# Mutations in a minibinder against a DUF600 family protein

A phenylalanine in a loop of the target, a DUF600 family protein, lay against a turn of the starting design, a 75-residue minibinder built largely of strands. All structures and binding changes described here were computed, not measured.

Target sequence: MHEKQEINFCLEQIFRITKALAPENNWSSIYIEGYIVGSITEVKSWYVLQNTETRIEFETFDLDYINEDTKNNNIGNFIEKLRELTYHPNKGAWYTISIEYTQNNKPLTAYNYSDIPAFEEPLPLAIYKKDLKLFPRPTEAIPSWLV

Starting binder: EKEIKEDASPDYAFVFDLESGKLWLSVAGRVYVSEAREDGTAEVKSASGLIEVTISKDNKAKVTNRAKDEIVYVN

Folding the sequences together gives this model.
Amino acid sequence: MHEKQEINFCLEQIFRITKALAPENNWSSIYIEGYIVGSITEVKSWYVLQNTETRIEFETFDLDYINEDTKNNNIGNFIEKLRELTYHPNKGAWYTISIEYTQNNKPLTAYNYSDIPAFEEPLPLAIYKKDLKLFPRPTEAIPSWLV
Amino acid sequence: EKEIKEDASPDYAFVFDLESGKLWLSVAGRVYVSEAREDGTAEVKSASGLIEVTISKDNKAKVTNRAKDEIVYVN
């Protein structure tokens, strides 16, 4: 119950931030794909206009927009918290989260524990190995690319 | 043996791989990549090029507005 409420809060904050930055108001869906290892997060976001099927990518941040409120609107912090709240000792911590938001429904989430996250610039494997010490999992759950 | 430096705060996180000289700076879900200077520091620039973030060897971040030549933020 308590952790479920915290998870919902994080998803609501991610929605608040991305909705405010979407370039159009007449969207049917907002899609988020978040990559994380350690404290490094990378977010891609898209919207789909009503009556279309095409995802249109938009930015949720750039350094040109940095200000005193950046820490309170930091999507990466909420993704990091979600990862901590959803850690499971038999699976570990996921590296990729996918979220679909609609105007009136609960968000749909999916976690990827095994595939290397699609960071634009891949991070060194040493970072993933350090992350695995913080979020341990059984040997059979360790992805082959980490061996 | 590999020299990887990293830090995190509510505002940012980075990974600085001293072997490759490559820096990843993560801020609010955006990742910037740059390479270290000869003095061992690394910097990234905003999309406009007017905002610079410099990460020093002691993990201090400095944000500079190049259009005004002034410091905007120091952690």

Mutated residues are always the binder's, and the partners they touched are the target's. Each trial was made from the working design, meaning the best so far, and compared with it.

1. Glutamate 6 to lysine came with alanine 47 to glycine. Glu6 had formed a salt bridge with target Lys130, and the Ala47 backbone a hydrogen bond with Asp62. The pair was predicted to preserve affinity and was not kept. Gly47 retained the backbone bond, while Lys6 found no steady partner, suggesting that the salt bridge was dispensable.

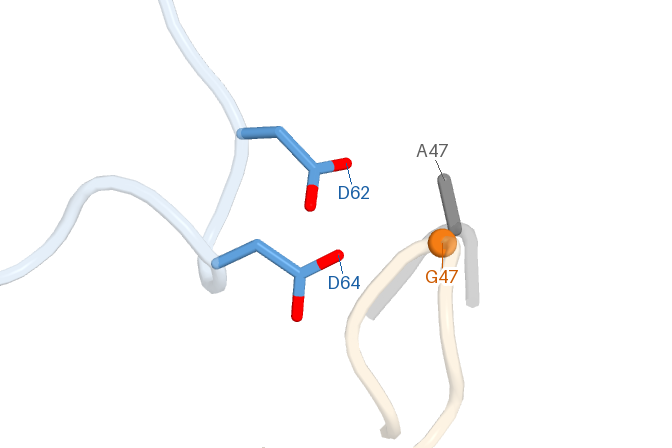
Alanine 47 to glycine near target Asp62 and Asp64, with the old side chain gray, the new orange and target residues blue. Dashes in these pictures mark polar contacts in a single prediction; some don't hold up in repeat predictions, and the text doesn't count them.

2. Glutamate 6 to aspartate shortened the partner of target Lys130, and glutamate 19 to alanine changed a loop residue without steady contact. The variant was predicted to associate more readily and became the working design. Asp6 kept the salt bridge and also touched Ile127, while binder Tyr73 reached target Ile66 and Asn67. Either mutation could have been responsible.

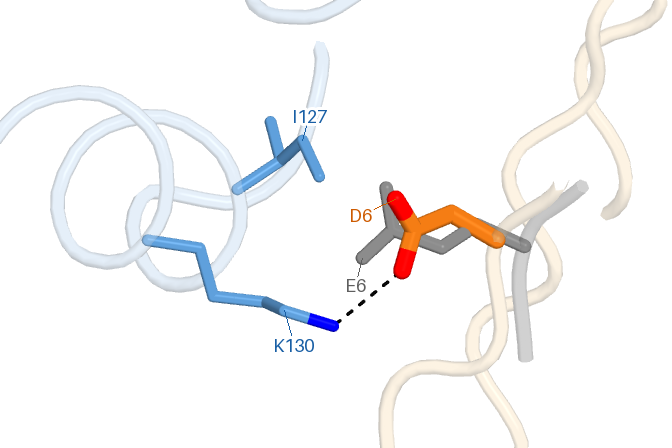
Glutamate 6 to aspartate beside target Ile127 and Lys130.

3. Isoleucine 4 to glutamine accompanied serine 26 to tyrosine. Ile4 had rested on target Pro124 and Ala126; Ser26 had touched Ile40 and hydrogen-bonded to the Thr41 backbone. With both in place, modelled binding was far worse. The binder shifted, Gln4 met Ile127, and Tyr26 lay against Ile40, Phe119 and Leu123 without the hydrogen bond. The ring was probably too bulky for the original fit, though a polar residue at position 4 may also have hurt.

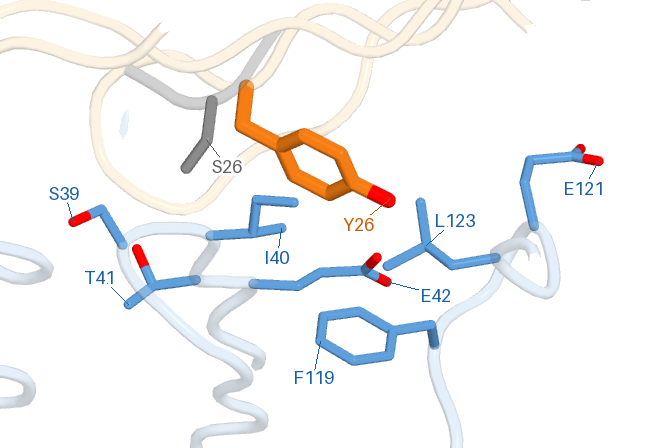
Serine 26 to tyrosine among target Ile40, Thr41, Phe119 and Leu123.

4. Glutamate 35 to lysine and alanine 42 to valine altered a loop and a strand position, neither in steady contact with the target. So mutated, the binder was expected to bind better, and both were carried forward. Neither new side chain joined the interface, but binder Glu3, Ile4 and Val15 gained contacts with target Ala126, Ile127 and Pro124, respectively. Valine suits strands, so an indirect effect on the fold was plausible.

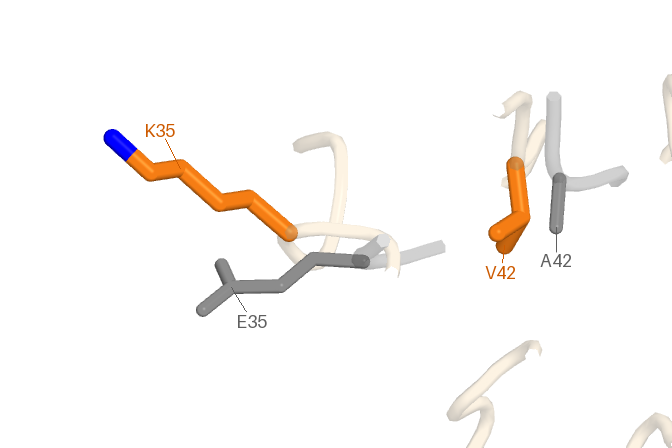
Glutamate 35 to lysine and alanine 42 to valine, with no target residue close enough to draw.

5. Glycine 29 to tyrosine was paired with valine 31 to asparagine. Gly29, in a turn, had shared a backbone hydrogen bond with target Val43, and Val31 had leaned on Glu42. In predicted binding, the pair fell far short of the working design. The binder could not be placed reliably, perhaps because its attachment to this target strand had been disrupted.

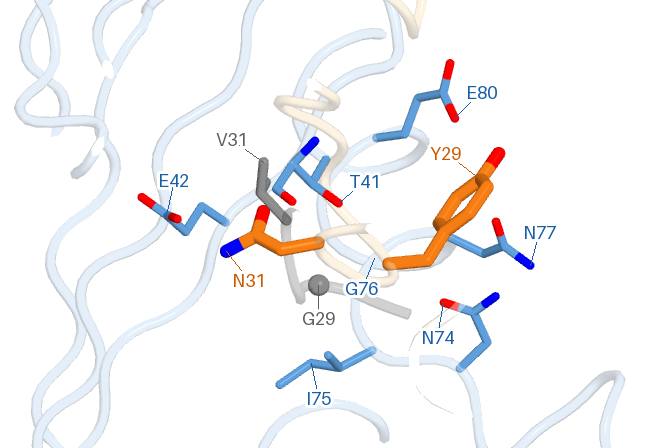
Glycine 29 to tyrosine and valine 31 to asparagine, overlaid near target Thr41, Glu42 and Asn74.

6. Glycine 29 to serine, again with valine 31 to asparagine, changed the same partners of target Val43 and Glu42. This was predicted to reduce affinity sharply. Once more no trustworthy binding arrangement emerged, so tyrosine's bulk alone seemed unlikely to explain the previous result.

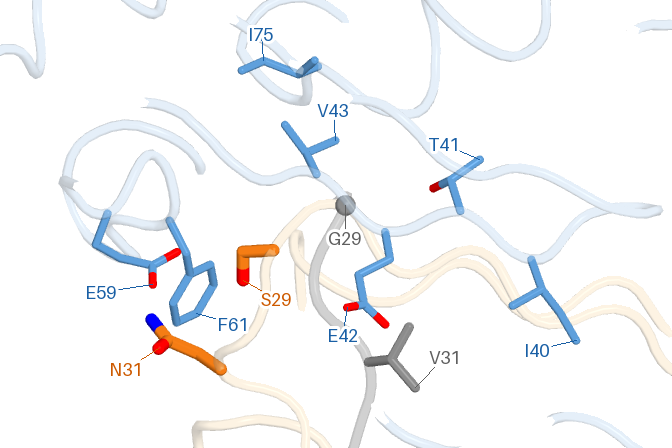
Glycine 29 to serine and valine 31 to asparagine near target Glu42, Val43 and Phe61.

7. Serine 26 to valine joined glycine 29 to serine, at positions that had contacted target Ile40, Thr41 and Val43. The variant was computed to associate less readily. Val26 still touched Ile40 but had no hydroxyl for the Thr41 backbone. Ser29 kept the Val43 bond and added hydrogen bonds to Thr41, Asn74 and Gly76, which apparently did not offset the lost bond or possible strain in the turn. Since Ser29 could be accommodated here, Asn31 probably contributed to the larger losses before.

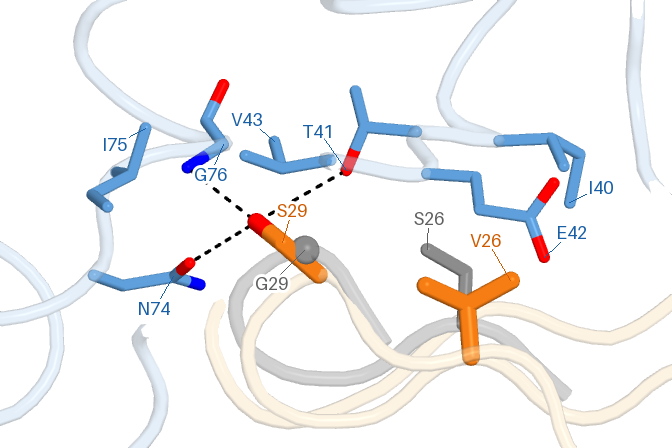
Glycine 29 to serine and serine 26 to valine near target Ile40, Thr41, Val43 and Asn74.

8. Arginine 30 to valine and valine 31 to asparagine replaced residues lying against target Phe61 and Glu42. With these in place, the target was engaged far worse in the model. Val30 still met Phe61 and Asn31 hydrogen-bonded to Glu42, but contacts with target Pro124 and Ala126 were lost elsewhere. Asparagine suits strands less well than valine and featured in trials 5 and 6 too, although it was never tested alone.

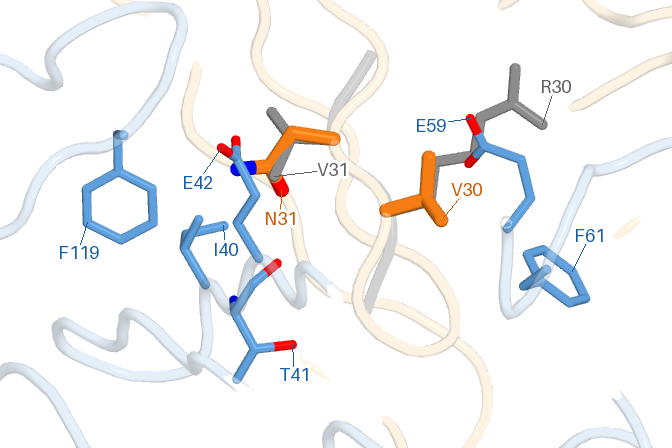
Arginine 30 to valine and valine 31 to asparagine near target Glu42, Glu59 and Phe61.

9. Alanine 8 to methionine came with alanine 28 to isoleucine. Ala8 had grazed target Ser39, and Ala28 had touched Phe61. The resulting binder was expected to bind about equally well and was set aside. Met8 settled against Ser39, and Ile28 reached Asp64, Tyr65 and Asn74. Binder Ile4 and Val15 meanwhile left target Pro124, so gains and losses may have cancelled.

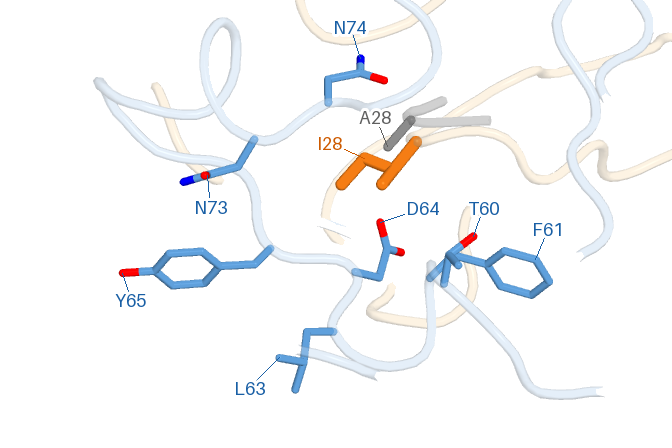
Alanine 28 to isoleucine among target Phe61, Asp64, Tyr65 and Asn74.

10. Lysine 5 to leucine and glutamate 43 to serine removed charges from strand positions with no lasting target contact. The pair outperformed the working design in predicted binding and was adopted. Both new residues stayed out of the interface. The backbone of binder Pro10 regained a hydrogen bond to target Asn74, while binder Ala28 left target Phe61. These small changes did not clearly explain the gain.

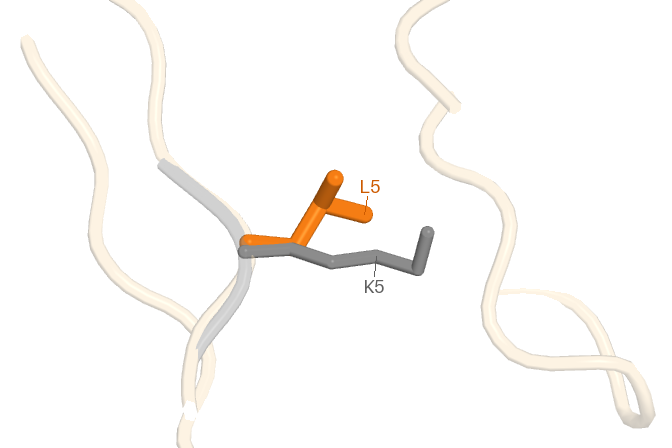
Lysine 5 to leucine, with no target residue near enough to show.

11. Aspartate 6 to glutamate accompanied proline 10 to serine. Asp6 had paired with target Lys130, and the Pro10 backbone had bonded to Asn74 and Asn77. The mutations were predicted to leave affinity about the same and were not retained. The salt bridge and backbone bonds survived, presumably because glutamate kept the charge and those bonds did not require proline's ring.

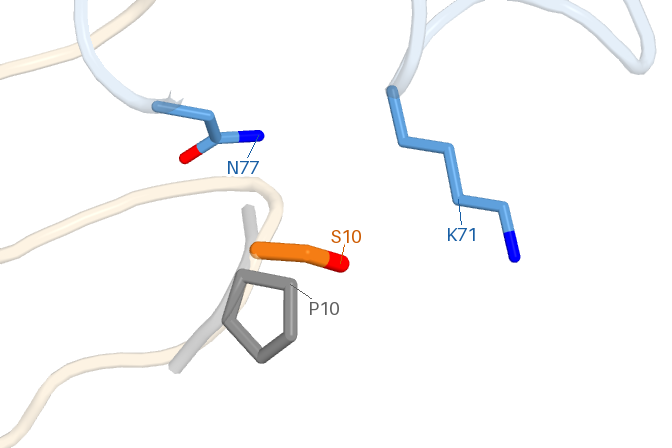
Proline 10 to serine near target Lys71 and Asn77.

12. Aspartate 6 to tyrosine replaced the partner of target Lys130, while valine 15 to isoleucine enlarged a residue nestled among Ile40, Leu123, Pro124 and Ile127. The variant was predicted to associate about as readily as the working design, which stayed. Tyr6 bonded to the Ser39 backbone and touched Ile127, and Ile15 kept all but Leu123. This hydrophobic patch seemed to accept either branched side chain.

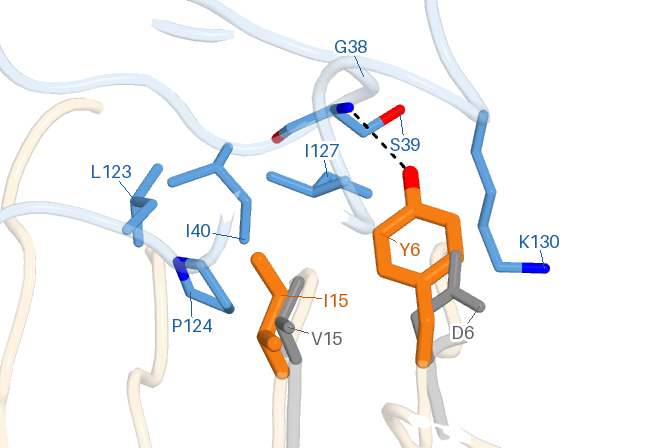
Valine 15 to isoleucine and aspartate 6 to tyrosine near target Ser39, Ile40, Ile127 and Lys130.

13. Phenylalanine 14 to alanine and serine 46 to alanine trimmed residues that had only brushed target Ile40 and Asp64. With both alanines present, modelled engagement was worse. Ala14 remained marginal to the interface, and Ala46 had no steady partner. Because strand side chains alternate faces, Phe14 may have supported the binder's fold from behind, though losing the serine hydroxyl could also have mattered.

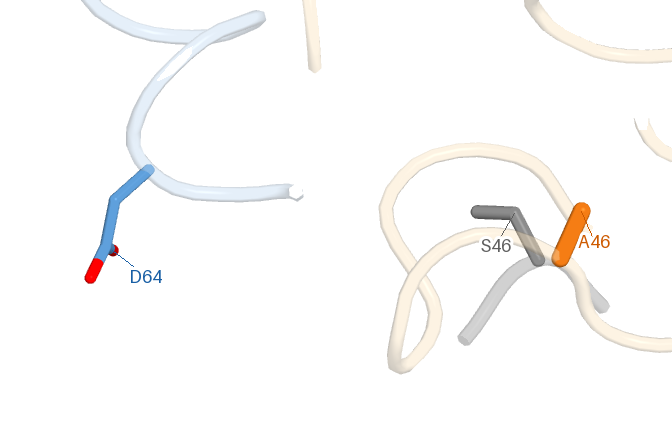
Serine 46 to alanine beside target Asp64.

14. Lysine 22 to arginine was combined with glycine 29 to isoleucine. Lys22 had made a salt bridge with target Glu121, and Gly29 its backbone bond with Val43. This binder was expected to bind far worse. Arg22 preserved the bridge, but the binder moved and Ile29 lost hold of the target. A branched side chain in a turn suited to glycine was the likelier cause.

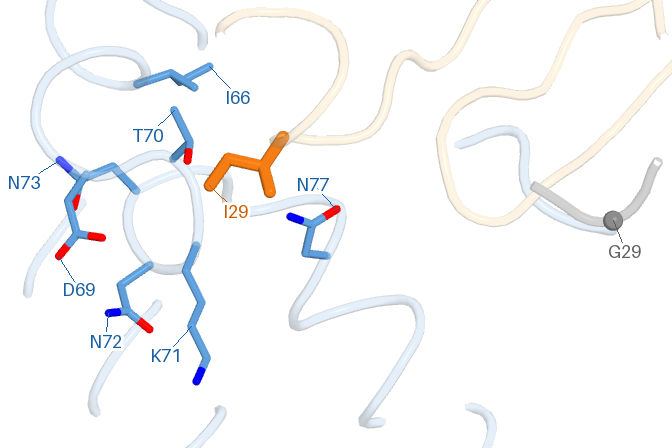
Glycine 29 to isoleucine, overlaid near target Ile66, Lys71 and Asn77.

15. Aspartate 6 to glutamate and lysine 35 to glutamate restored starting residues. Asp6 had contacted target Lys130, whereas Lys35 had no steady partner. The pair roughly matched the working design in predicted binding and was not adopted. Glu6 held Lys130, and Glu35 stayed clear. This hinted that the gains in trials 2 and 4 owed more to binder Ala19 and Val42, without isolating either.

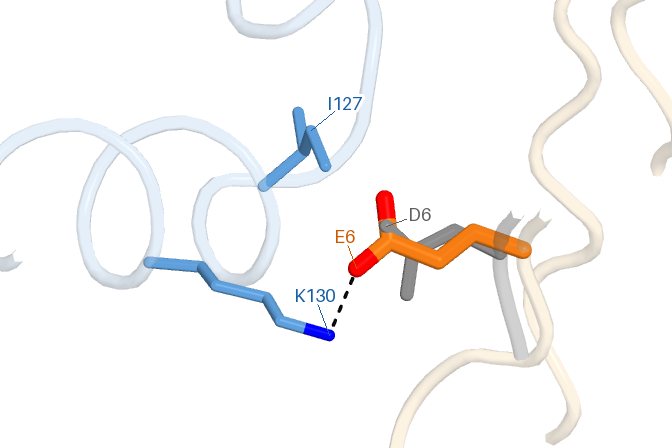
Aspartate 6 to glutamate beside target Ile127 and Lys130.

16. Alanine 8 to leucine came with alanine 13 to glutamine. Ala8 had scarcely reached target Ser39, while Ala13 had sat against Ser39 and Ile40. The pair was predicted to reduce affinity. Leu8 met Gly38 and Ser39, and Gln13 kept alanine's partners, but binder Val15 lost target Leu123. As methionine had been tolerated at position 8, crowding by glutamine seemed the more probable explanation.

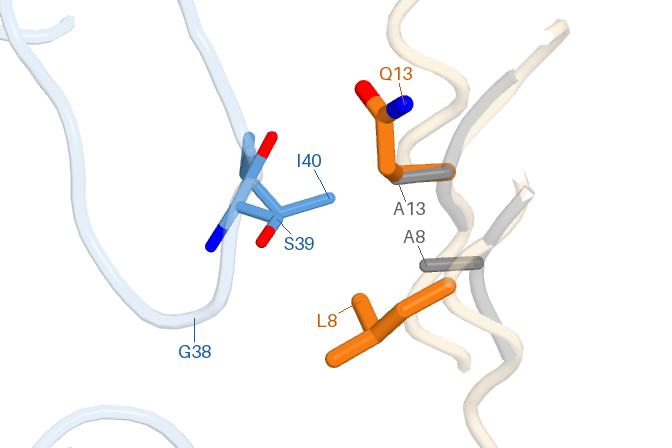
Alanine 13 to glutamine and alanine 8 to leucine near target Gly38, Ser39 and Ile40.

The best design overall came from trial 10, with a confidently modelled interface and far better predicted binding than the start. It carried lysine 5 to leucine, glutamate 6 to aspartate, glutamate 19 to alanine, glutamate 35 to lysine, alanine 42 to valine and glutamate 43 to serine. Of these, only Asp6 steadily touched the target.

Final binder: EKEILDDASPDYAFVFDLASGKLWLSVAGRVYVSKAREDGTVSVKSASGLIEVTISKDNKAKVTNRAKDEIVYVN

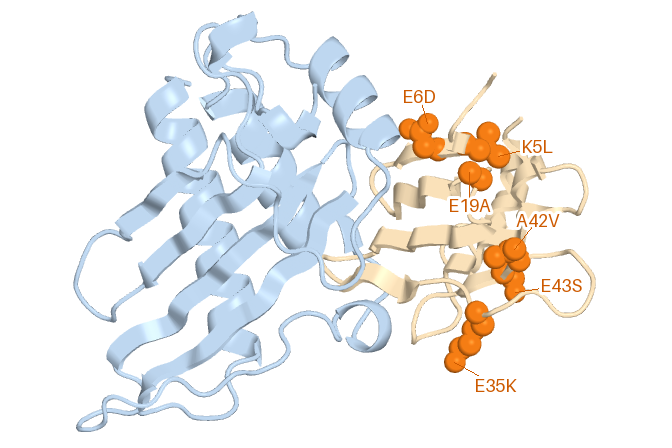
The final complex, with the target pale blue, the binder pale orange and side chains that differ from the start as orange spheres.

The predictions favored a close fit along the target strand from Ile40 to Val43: a small binder residue at 13, a serine hydroxyl at 26, glycine at 29 and valine at 31, all inferred from paired mutations. The neighbouring hydrophobic patch took valine or isoleucine at binder position 15. Binder Trp24, never varied, covered target Glu121 to Pro124, and binder Lys22 paired with Glu121, while position 6 tolerated acidic, basic and aromatic side chains. The predictions argued against adding bulk at binder positions 13, 26 and 29, placing asparagine at 31, or trimming Phe14 and Ser46 together. They favored keeping the central contacts intact and making changes at or beyond the rim of the interface.